Interviewer: The target is a lipoprotein SmpA/OmlA domain-containing protein from Gammaproteobacteria, possibly just one domain of it: MRLEQRITDLENRVTALERLLEETNAKDRWKDPILWRRIKREMSSDDIQKLLGKPARIEQQIFTSWYYHPSSKLHSYVWFDEGKVLGWEVPD

The starting nanobody, numbered sequentially along its chain, is: QVQLVESGGGLVQAGASLRLSCAASGSEFNSDNSLTGWYRQAPGKQRELVAAIIRAKNKTNYADSVKGRFTISRDRAKNMVYLQMNSLKPEDTAVYYCNFVLFLDGTTQWSWGQGTQVTVSS

Here is the predicted structure of the unmutated complex.
Amino acid sequence: MRLEQRITDLENRVTALERLLEETNAKDRWKDPILWRRIKREMSSDDIQKLLGKPARIEQQIFTSWYYHPSSKLHSYVWFDEGKVLGWEVPD
Amino acid sequence: QVQLVESGGGLVQAGASLRLSCAASGSEFNSDNSLTGWYRQAPGKQRELVAAIIRAKNKTNYADSVKGRFTISRDRAKNMVYLQMNSLKPEDTAVYYCNFVLFLDGTTQWSWGQGTQVTVSS
């Protein structure tokens, strides 16, 4: 059944590539300024993750800050109070 | 643009109380989409948020290190923000800054006072 094993291997490779592509596209969503225009106060953090993808860094103090830029804290962030959007700063 | 001026700092002994005041000016200070807070910065350390009021929710928030000892409040009629600091400890020694954050679509605007020194001796 070497043909079945080759088919299964190809299916696994396609699935892995599709997942990598989805992860790559999610990592780049925050760079699209049009998506940031859809943000509204009181959106959930789940809504933001679906919209912009996962942040690069999360700081959790009195408020929770999601930073999308790898090094800057001056833009590309969303600020939450108890998991609800309080404010945000679009990318440069 | 909101202007902020702090007052009420000083030198006190451990266990004492102080009340910091912040006088605000500017029509934006009354915006519902805003936050008023107090930050502090000790020598050689980064500025840290101590207490905040989220205006739309009339909700107060505190850093763990000050819970139960500090109280933030606001006098709407006088455009004043206060920080009542009780049971002061030497580690509370810092410059305290009044802060105002205006939440706009796609950006936030930050305003800071010049700071007031609080020194707590053992």
């Amino acid at each position: 059944m070497r043909l079945e094993q080759r088919i299964t291997d190809l299916e696994n490779r396609v699935t892995a590539l599709e997942r990598l592509l989805e992860e790559t596209n999610a990592k780049d969503r925050w760079k699209d300024p049009i998506l940031w225009r859809r943000i509204k106060r009181e959106m959930s953090s789940d809504d933001i993750q679906k919209l912009l993808g996962k942040p690069a860094r999360i700081e959790q103090q009195i408020f929770t800050s999601w930073y999308y830029h790898p090094s800057s804290k001056l833009h590309s962030y969303v600020w939450f109070d108890e998991g609800k959007v309080l404010g945000w700063e679009v990318p440069d | 643009q909101v202007q902020l001026v702090e007052s009420g700092g000083g030198l006190v002994q451990a266990g004492a109380s102080l009340r910091l005041s912040c006088a605000a000016s500017g029509s934006e200070f009354n915006s519902d989409n805003s936050l008023t807070g107090w930050y502090r910065q000790a020598p050689g350390k980064q500025r840290e948020l101590v207490a905040a009021i989220i205006r739309a929710k009339n909700k107060t928030n505190y850093a763990d290190s000050v819970k139960g000892r500090f109280t933030i409040s606001r006098d709407r009629a006088k455009n004043m923000v206060y920080l009542q600091m009780n049971s002061l400890k030497p580690e509370d020694t810092a410059v305290y800054y009044c802060n105002f954050v205006l939440f706009l679509d796609g950006t936030t605007q930050w305003s800071w006072g010049q700071g007031t020194q609080v020194t707590v001796s053992s």

Designer: Every structure and outcome here comes from prediction, not experiment.

Interviewer: True or false: relative to the starting design, F103V+G106D+T108S in CDR3 would favor binding.

Designer: False; it is predicted to disfavor binding heavily. Originally, the binder's F103 rests against target W79, L86 and G87, G106 shares a backbone hydrogen bond with target V90, and T108 hydrogen-bonds to target Y77 and E89. The mutant has no reliable pose, and no single substitution can be blamed.

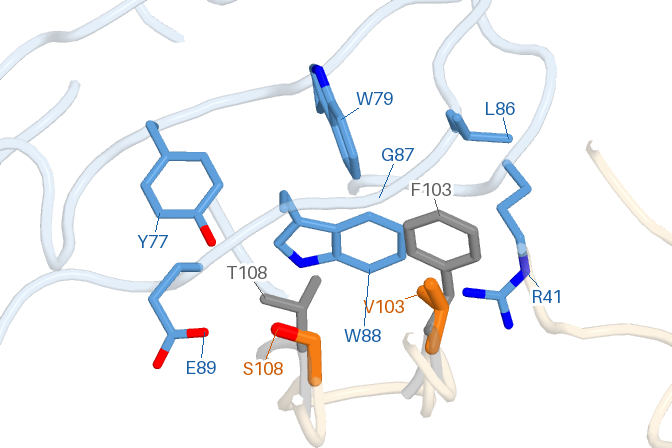
F103V and T108S overlaid on the earlier pose near target Y77, W79, L86 and E89, with old side chains gray, new ones orange and target residues blue. Each close-up shows one of several predicted models, with close polar atoms joined by dashes; the description keeps to bonds found in a majority of the models.

Interviewer: Is the interaction likely to be reinforced by F103Y alone?

Designer: No, it is likely badly undermined, and the predicted placement becomes uncertain. Tyrosine adds only a hydroxyl, so I infer that the greasy patch around target W79 and L86 has little room for a polar tip.

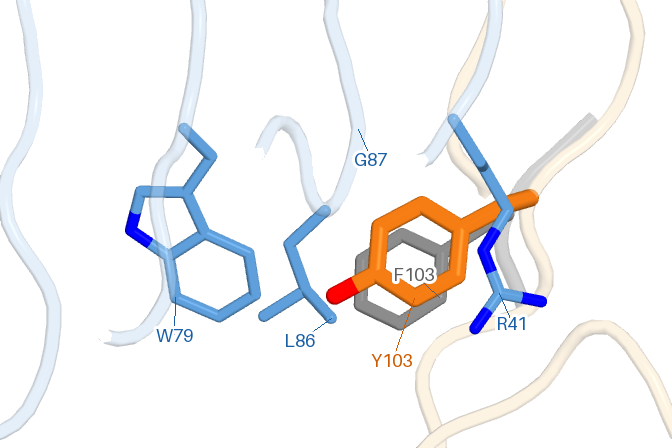
F103Y beside target R41, W79, L86 and G87.

Interviewer: Should I expect G106V to leave binding intact, or change it?

Designer: Expect a change for the worse. Glycine's backbone bond to target V90 gives way to glancing contacts with V90 and W88. The binder's T107 loses its backbone bond to target W88, while its T108 switches from target Y77 to the W88 backbone. Glycine may allow a loop shape that valine resists.

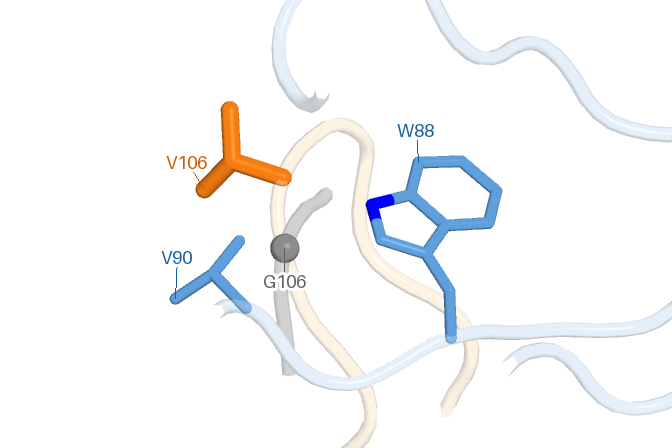
G106V beside target W88 and V90.

Interviewer: Can the G106Q mutant out-bind the baseline?

Designer: No, it is predicted to fall short. Glutamine only brushes target R37, W88 and V90, and the same backbone bonds from binder 106 and 107 disappear. The binder's N33 and N61 also lose contact with target R41 and F63, respectively. An unbranched, polar side chain seems no better suited than valine.

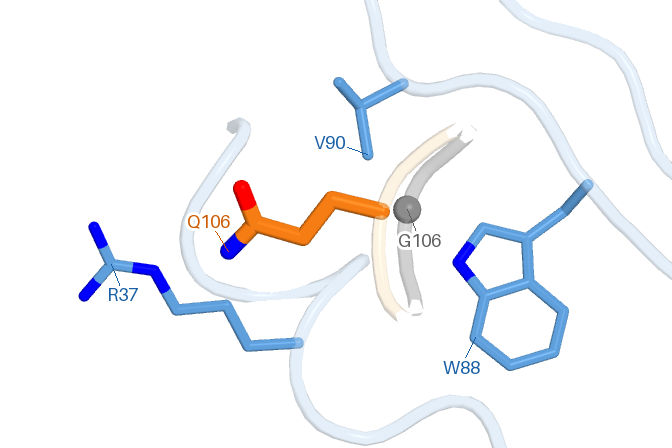
G106Q near target R37, W88 and V90.

Interviewer: True or false: W110H, in CDR3, would favor binding.

Designer: True, by prediction, and it becomes the baseline. Histidine lies against target W79, as tryptophan does, and the binder's T108 trades its hydrogen bond to target Y77 for one to the W88 backbone. The smaller ring may fit more comfortably, but the contacts don't settle why.

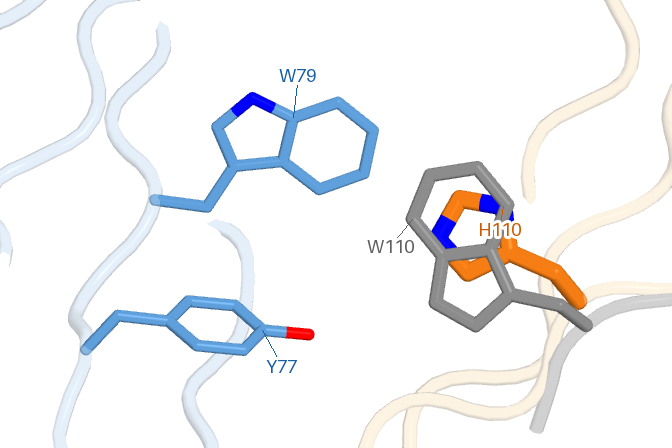
W110H beside target Y77 and W79.

Interviewer: Is the interaction likely to be strengthened by N33P, in CDR1?

Designer: No, it is likely left about as is, so the baseline keeps asparagine. Proline sits against target R41, which N33 now only grazes. However, the binder's I54 loses target L86 and its N61 loses target F63, perhaps cancelling any gain.

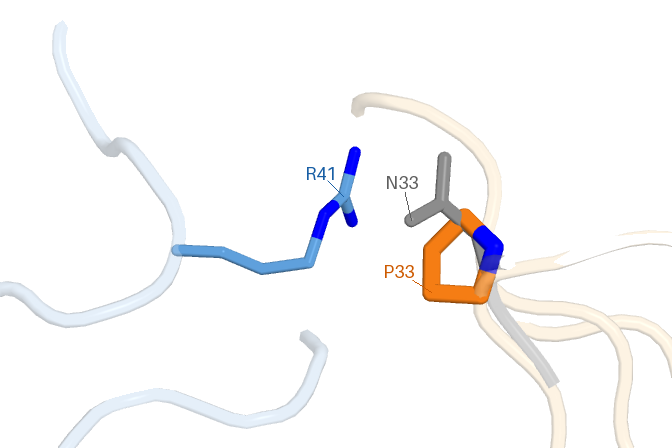
N33P beside target R41.

Interviewer: Should I expect H110R to preserve binding, or change it?

Designer: Expect it to be much worse. Histidine's ring lies against target W79, whereas arginine leaves the complex without a dependable pose. A long, charged side chain probably suits this aromatic surface less well than either ring.

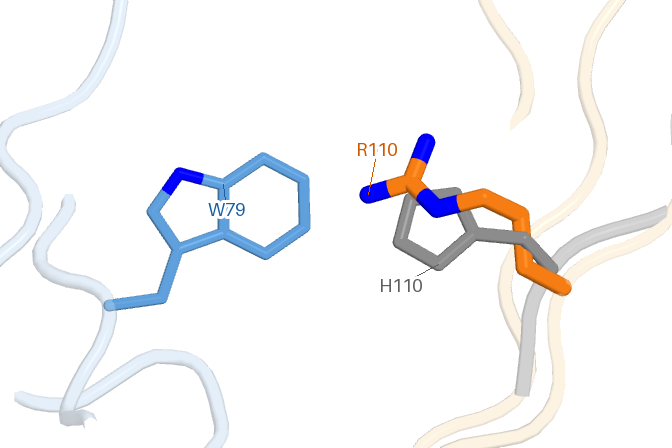
H110R overlaid on the earlier pose beside target W79.

Interviewer: Can D105E, in CDR3, out-bind the baseline?

Designer: No, the prediction is roughly a tie, and aspartate stays. It forms a salt bridge with target R41 in the starting design, but in this baseline only skims R41 and W88. Glutamate keeps the charge and skims just W88, so its extra reach seems to add little.

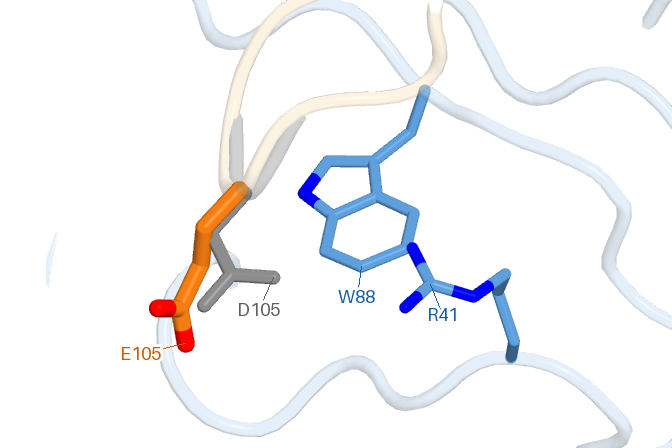
D105E near target R41 and W88.

Interviewer: True or false: L35W+I54F+K57R, across CDR1 and CDR2, would favor binding.

Designer: False; predicted binding suffers greatly, with no trustworthy pose. In the baseline, the binder's L35 meets target F63, I54 nestles against target F63, D81 and L86, and K57 forms salt bridges with target E42 and D81. The larger replacements may crowd this region, though their effects can't be separated.

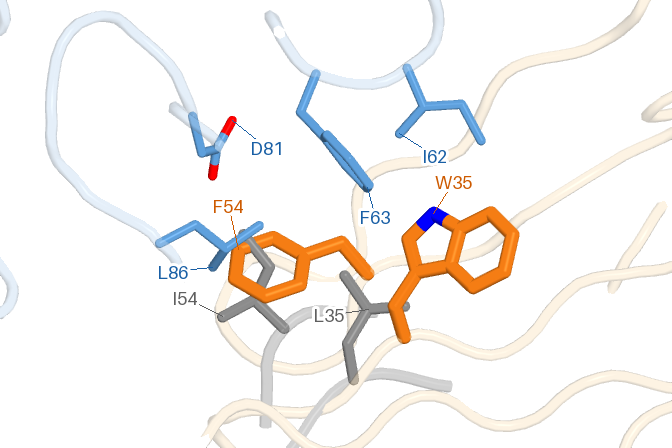
L35W and I54F near target I62, F63, D81 and L86.

Interviewer: Is the interaction likely to be reinforced by T107S, in CDR3?

Designer: Yes, likely reinforced, and serine joins the baseline. It keeps the backbone bond to target W88 but drops threonine's hydrogen bond to target E89, so the contacts don't explain the gain. Removing the methyl branch might ease the backbone pairing.

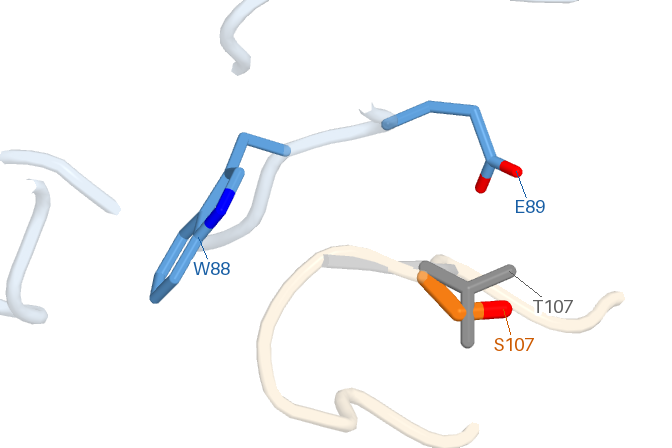
T107S beside target W88 and E89.

Interviewer: With that serine in place, should I expect D105E to change binding?

Designer: Expect it to stay about intact, so the baseline is unchanged. Aspartate lightly touches target R41 and W88, and glutamate is just as loose against R37 and W88. Neither acid makes a salt bridge here.

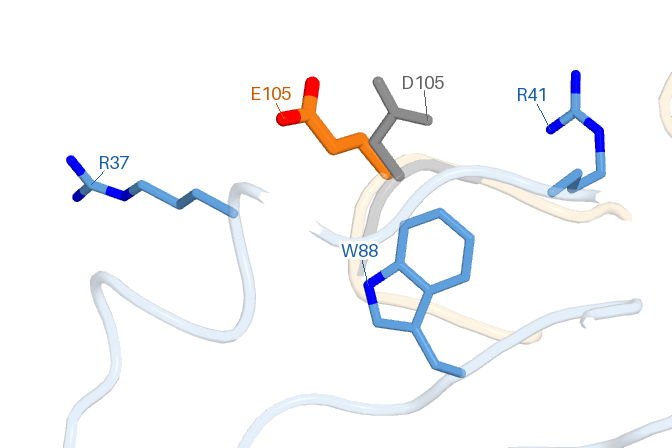
D105E near target R37, R41 and W88.

Interviewer: Can D105W out-bind the baseline?

Designer: No, it falls far short in the prediction, which finds no convincing placement. Although aspartate's contacts with target R41 and W88 are faint, the position apparently isn't free to vary. Tryptophan's bulk, or the loss of negative charge near the target's arginines, could be responsible.

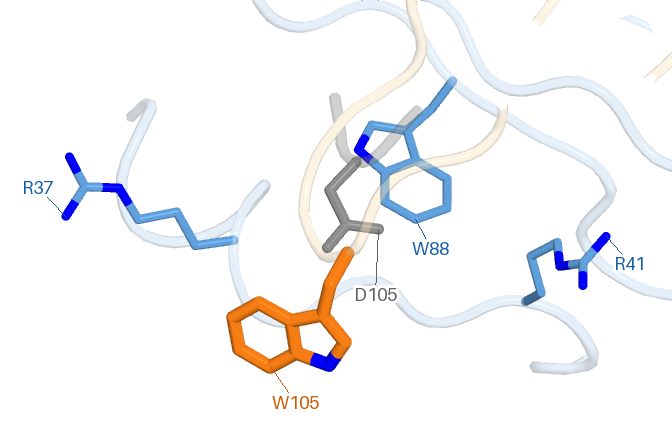
D105W near target R37, R41 and W88.

Interviewer: True or false: N33F would favor binding.

Designer: False; it is predicted to be strongly unfavorable. Phenylalanine lies against target R41, as asparagine does in this baseline, and the binder's F103 even gains a backbone hydrogen bond to R41. Those contacts don't account for the drop. Since proline is tolerated, size is a plausible cause.

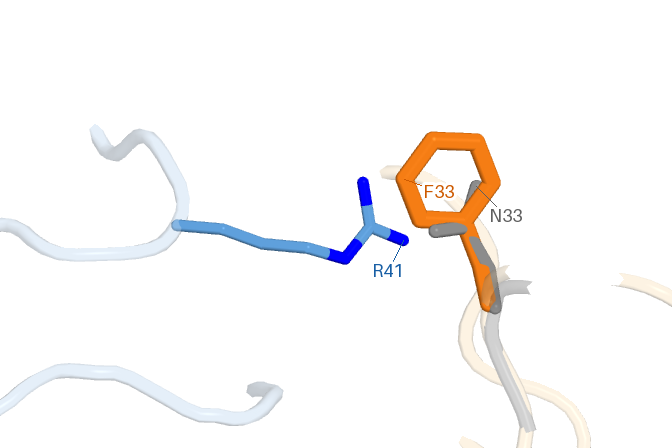
N33F beside target R41.

Interviewer: Is the interaction likely to be reinforced by I54L, in CDR2?

Designer: No, likely undermined. Both isomers touch target F63, D81 and L86, so no lost partner explains it. Isoleucine branches closer to the backbone, and that shape may fit this spot better.

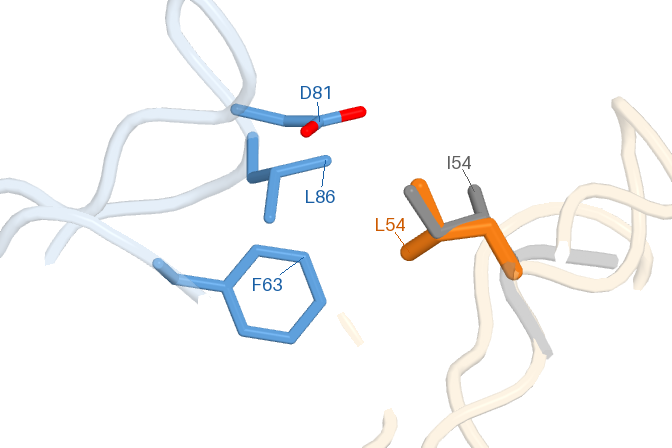
I54L beside target F63, D81 and L86.

Interviewer: Should I expect N58G+D105E+T108I to leave binding intact, or change it?

Designer: Expect a change for the better, and all of them carry forward. The binder's I108 gives up threonine's hydrogen bond to the target W88 backbone, keeps its own backbone bond to target E89, and settles against target Y77, W79, G87 and W88. Binder E105 now leans on target W88, and binder N33 gains a hydrogen bond to target R41. Position 58, in CDR2, makes no lasting contact either way. Isoleucine on an aromatic surface is an appealing explanation, especially as D105E alone is neutral, but no mutant isolates it.

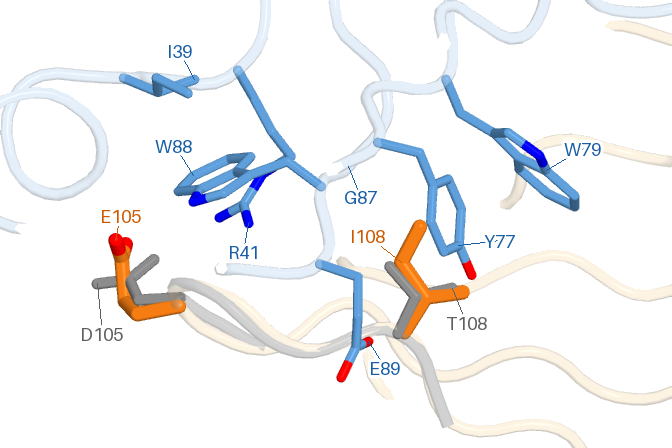
T108I and D105E near target R41, Y77, W79, G87, W88 and E89.

Interviewer: Can K57N, in CDR2, out-bind this new baseline?

Designer: No, it is predicted to roughly tie, and lysine stays. The salt bridges to target E42 and D81 vanish, asparagine finds no stable partner, and the binder's I54 loses target F63, D81 and L86. The contacts don't explain why that costs so little, though salt bridges exposed to water often contribute modestly.

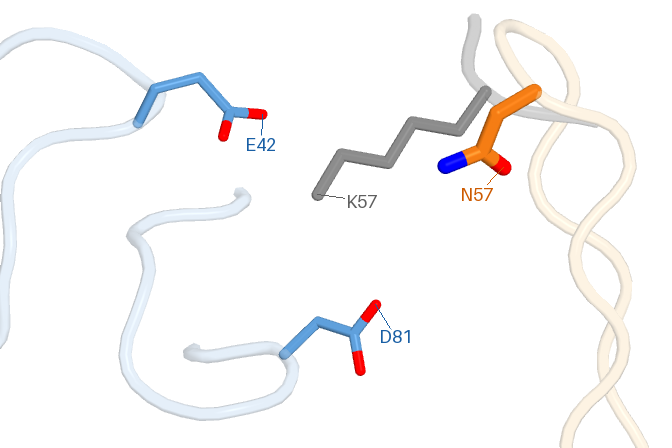
K57N near target E42 and D81.

Interviewer: True or false: L35F, in CDR1, would favor binding.

Designer: False; the predicted penalty is large. Like leucine, phenylalanine meets target F63, but the binder's N61 loses its contact with that same ring. I infer that the extra bulk disturbs the fit around it.

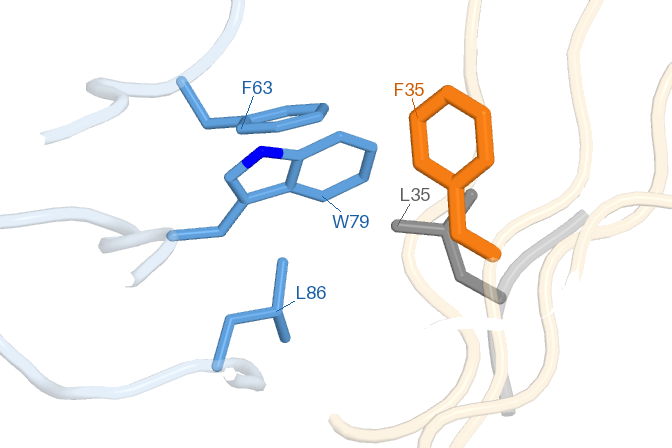
L35F near target F63, W79 and L86.

Interviewer: Is the interaction likely to be reinforced by A52P, in CDR2?

Designer: No, it is likely severely undermined, and no credible pose emerges. Alanine's methyl sits against target F63. Proline restricts the backbone and removes its amide hydrogen, which may distort the binder strand facing that ring.

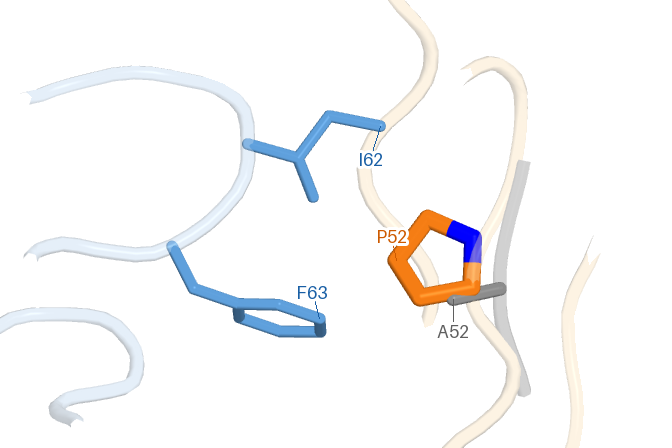
A52P overlaid on the earlier pose near target I62 and F63.

Interviewer: Should I expect G106P to leave binding intact, or change it?

Designer: Expect it to be far worse. Glycine's backbone bond to target V90 is replaced by one from proline's backbone to target W88. Elsewhere, binder Q46, N61 and F103 gain contacts with target K73, the I62 backbone and R41, respectively. But binder A52 and N61 lose target F63, and binder K57 loses target E42. Like valine and glutamine, proline seems unable to reproduce glycine's backbone geometry.

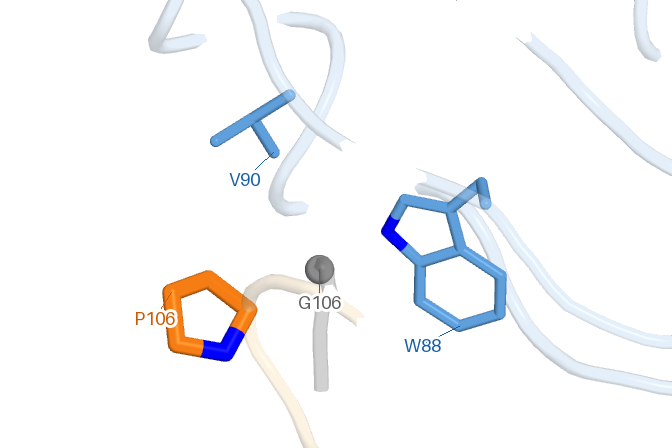
G106P beside target W88 and V90.

Interviewer: Which design comes out best overall?

Designer: The one carrying N58G+D105E+T107S+T108I+W110H. It has a confidently modelled interface and is predicted to bind far better than the start: QVQLVESGGGLVQAGASLRLSCAASGSEFNSDNSLTGWYRQAPGKQRELVAAIIRAKGKTNYADSVKGRFTISRDRAKNMVYLQMNSLKPEDTAVYYCNFVLFLEGSIQHSWGQGTQVTVSS

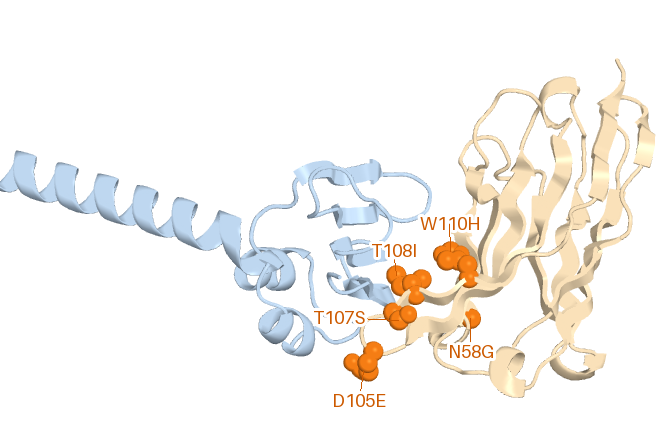
The whole final complex, with the target pale blue, the binder pale orange and side chains that differ from the start as orange spheres.

Interviewer: So what does this target want from a binder?

Designer: The predictions favor a CDR3 that pairs its backbone with target W88 through V90, using glycine at 106 and serine at 107. Over the target's strands around Y77, W79 and L86, they favor phenylalanine at binder 103, histidine at 110 and, with less certainty, isoleucine at 108.

Around target I62 and F63, they favor keeping the binder's compact L35, A52 and I54, supported by L49, N61 and A63. Binder K57 and K59 complement the target's acidic E42, D81 and E82, although K57 appears dispensable. Near target R41 and W88, asparagine or proline is tolerated at binder 33, and either acid at 105.

What they disfavor is large aromatics at binder 33, 35 or 105, a hydroxyl on the ring at 103, leucine at 54, arginine at 110, proline at 52, and every tested replacement for the glycine at 106.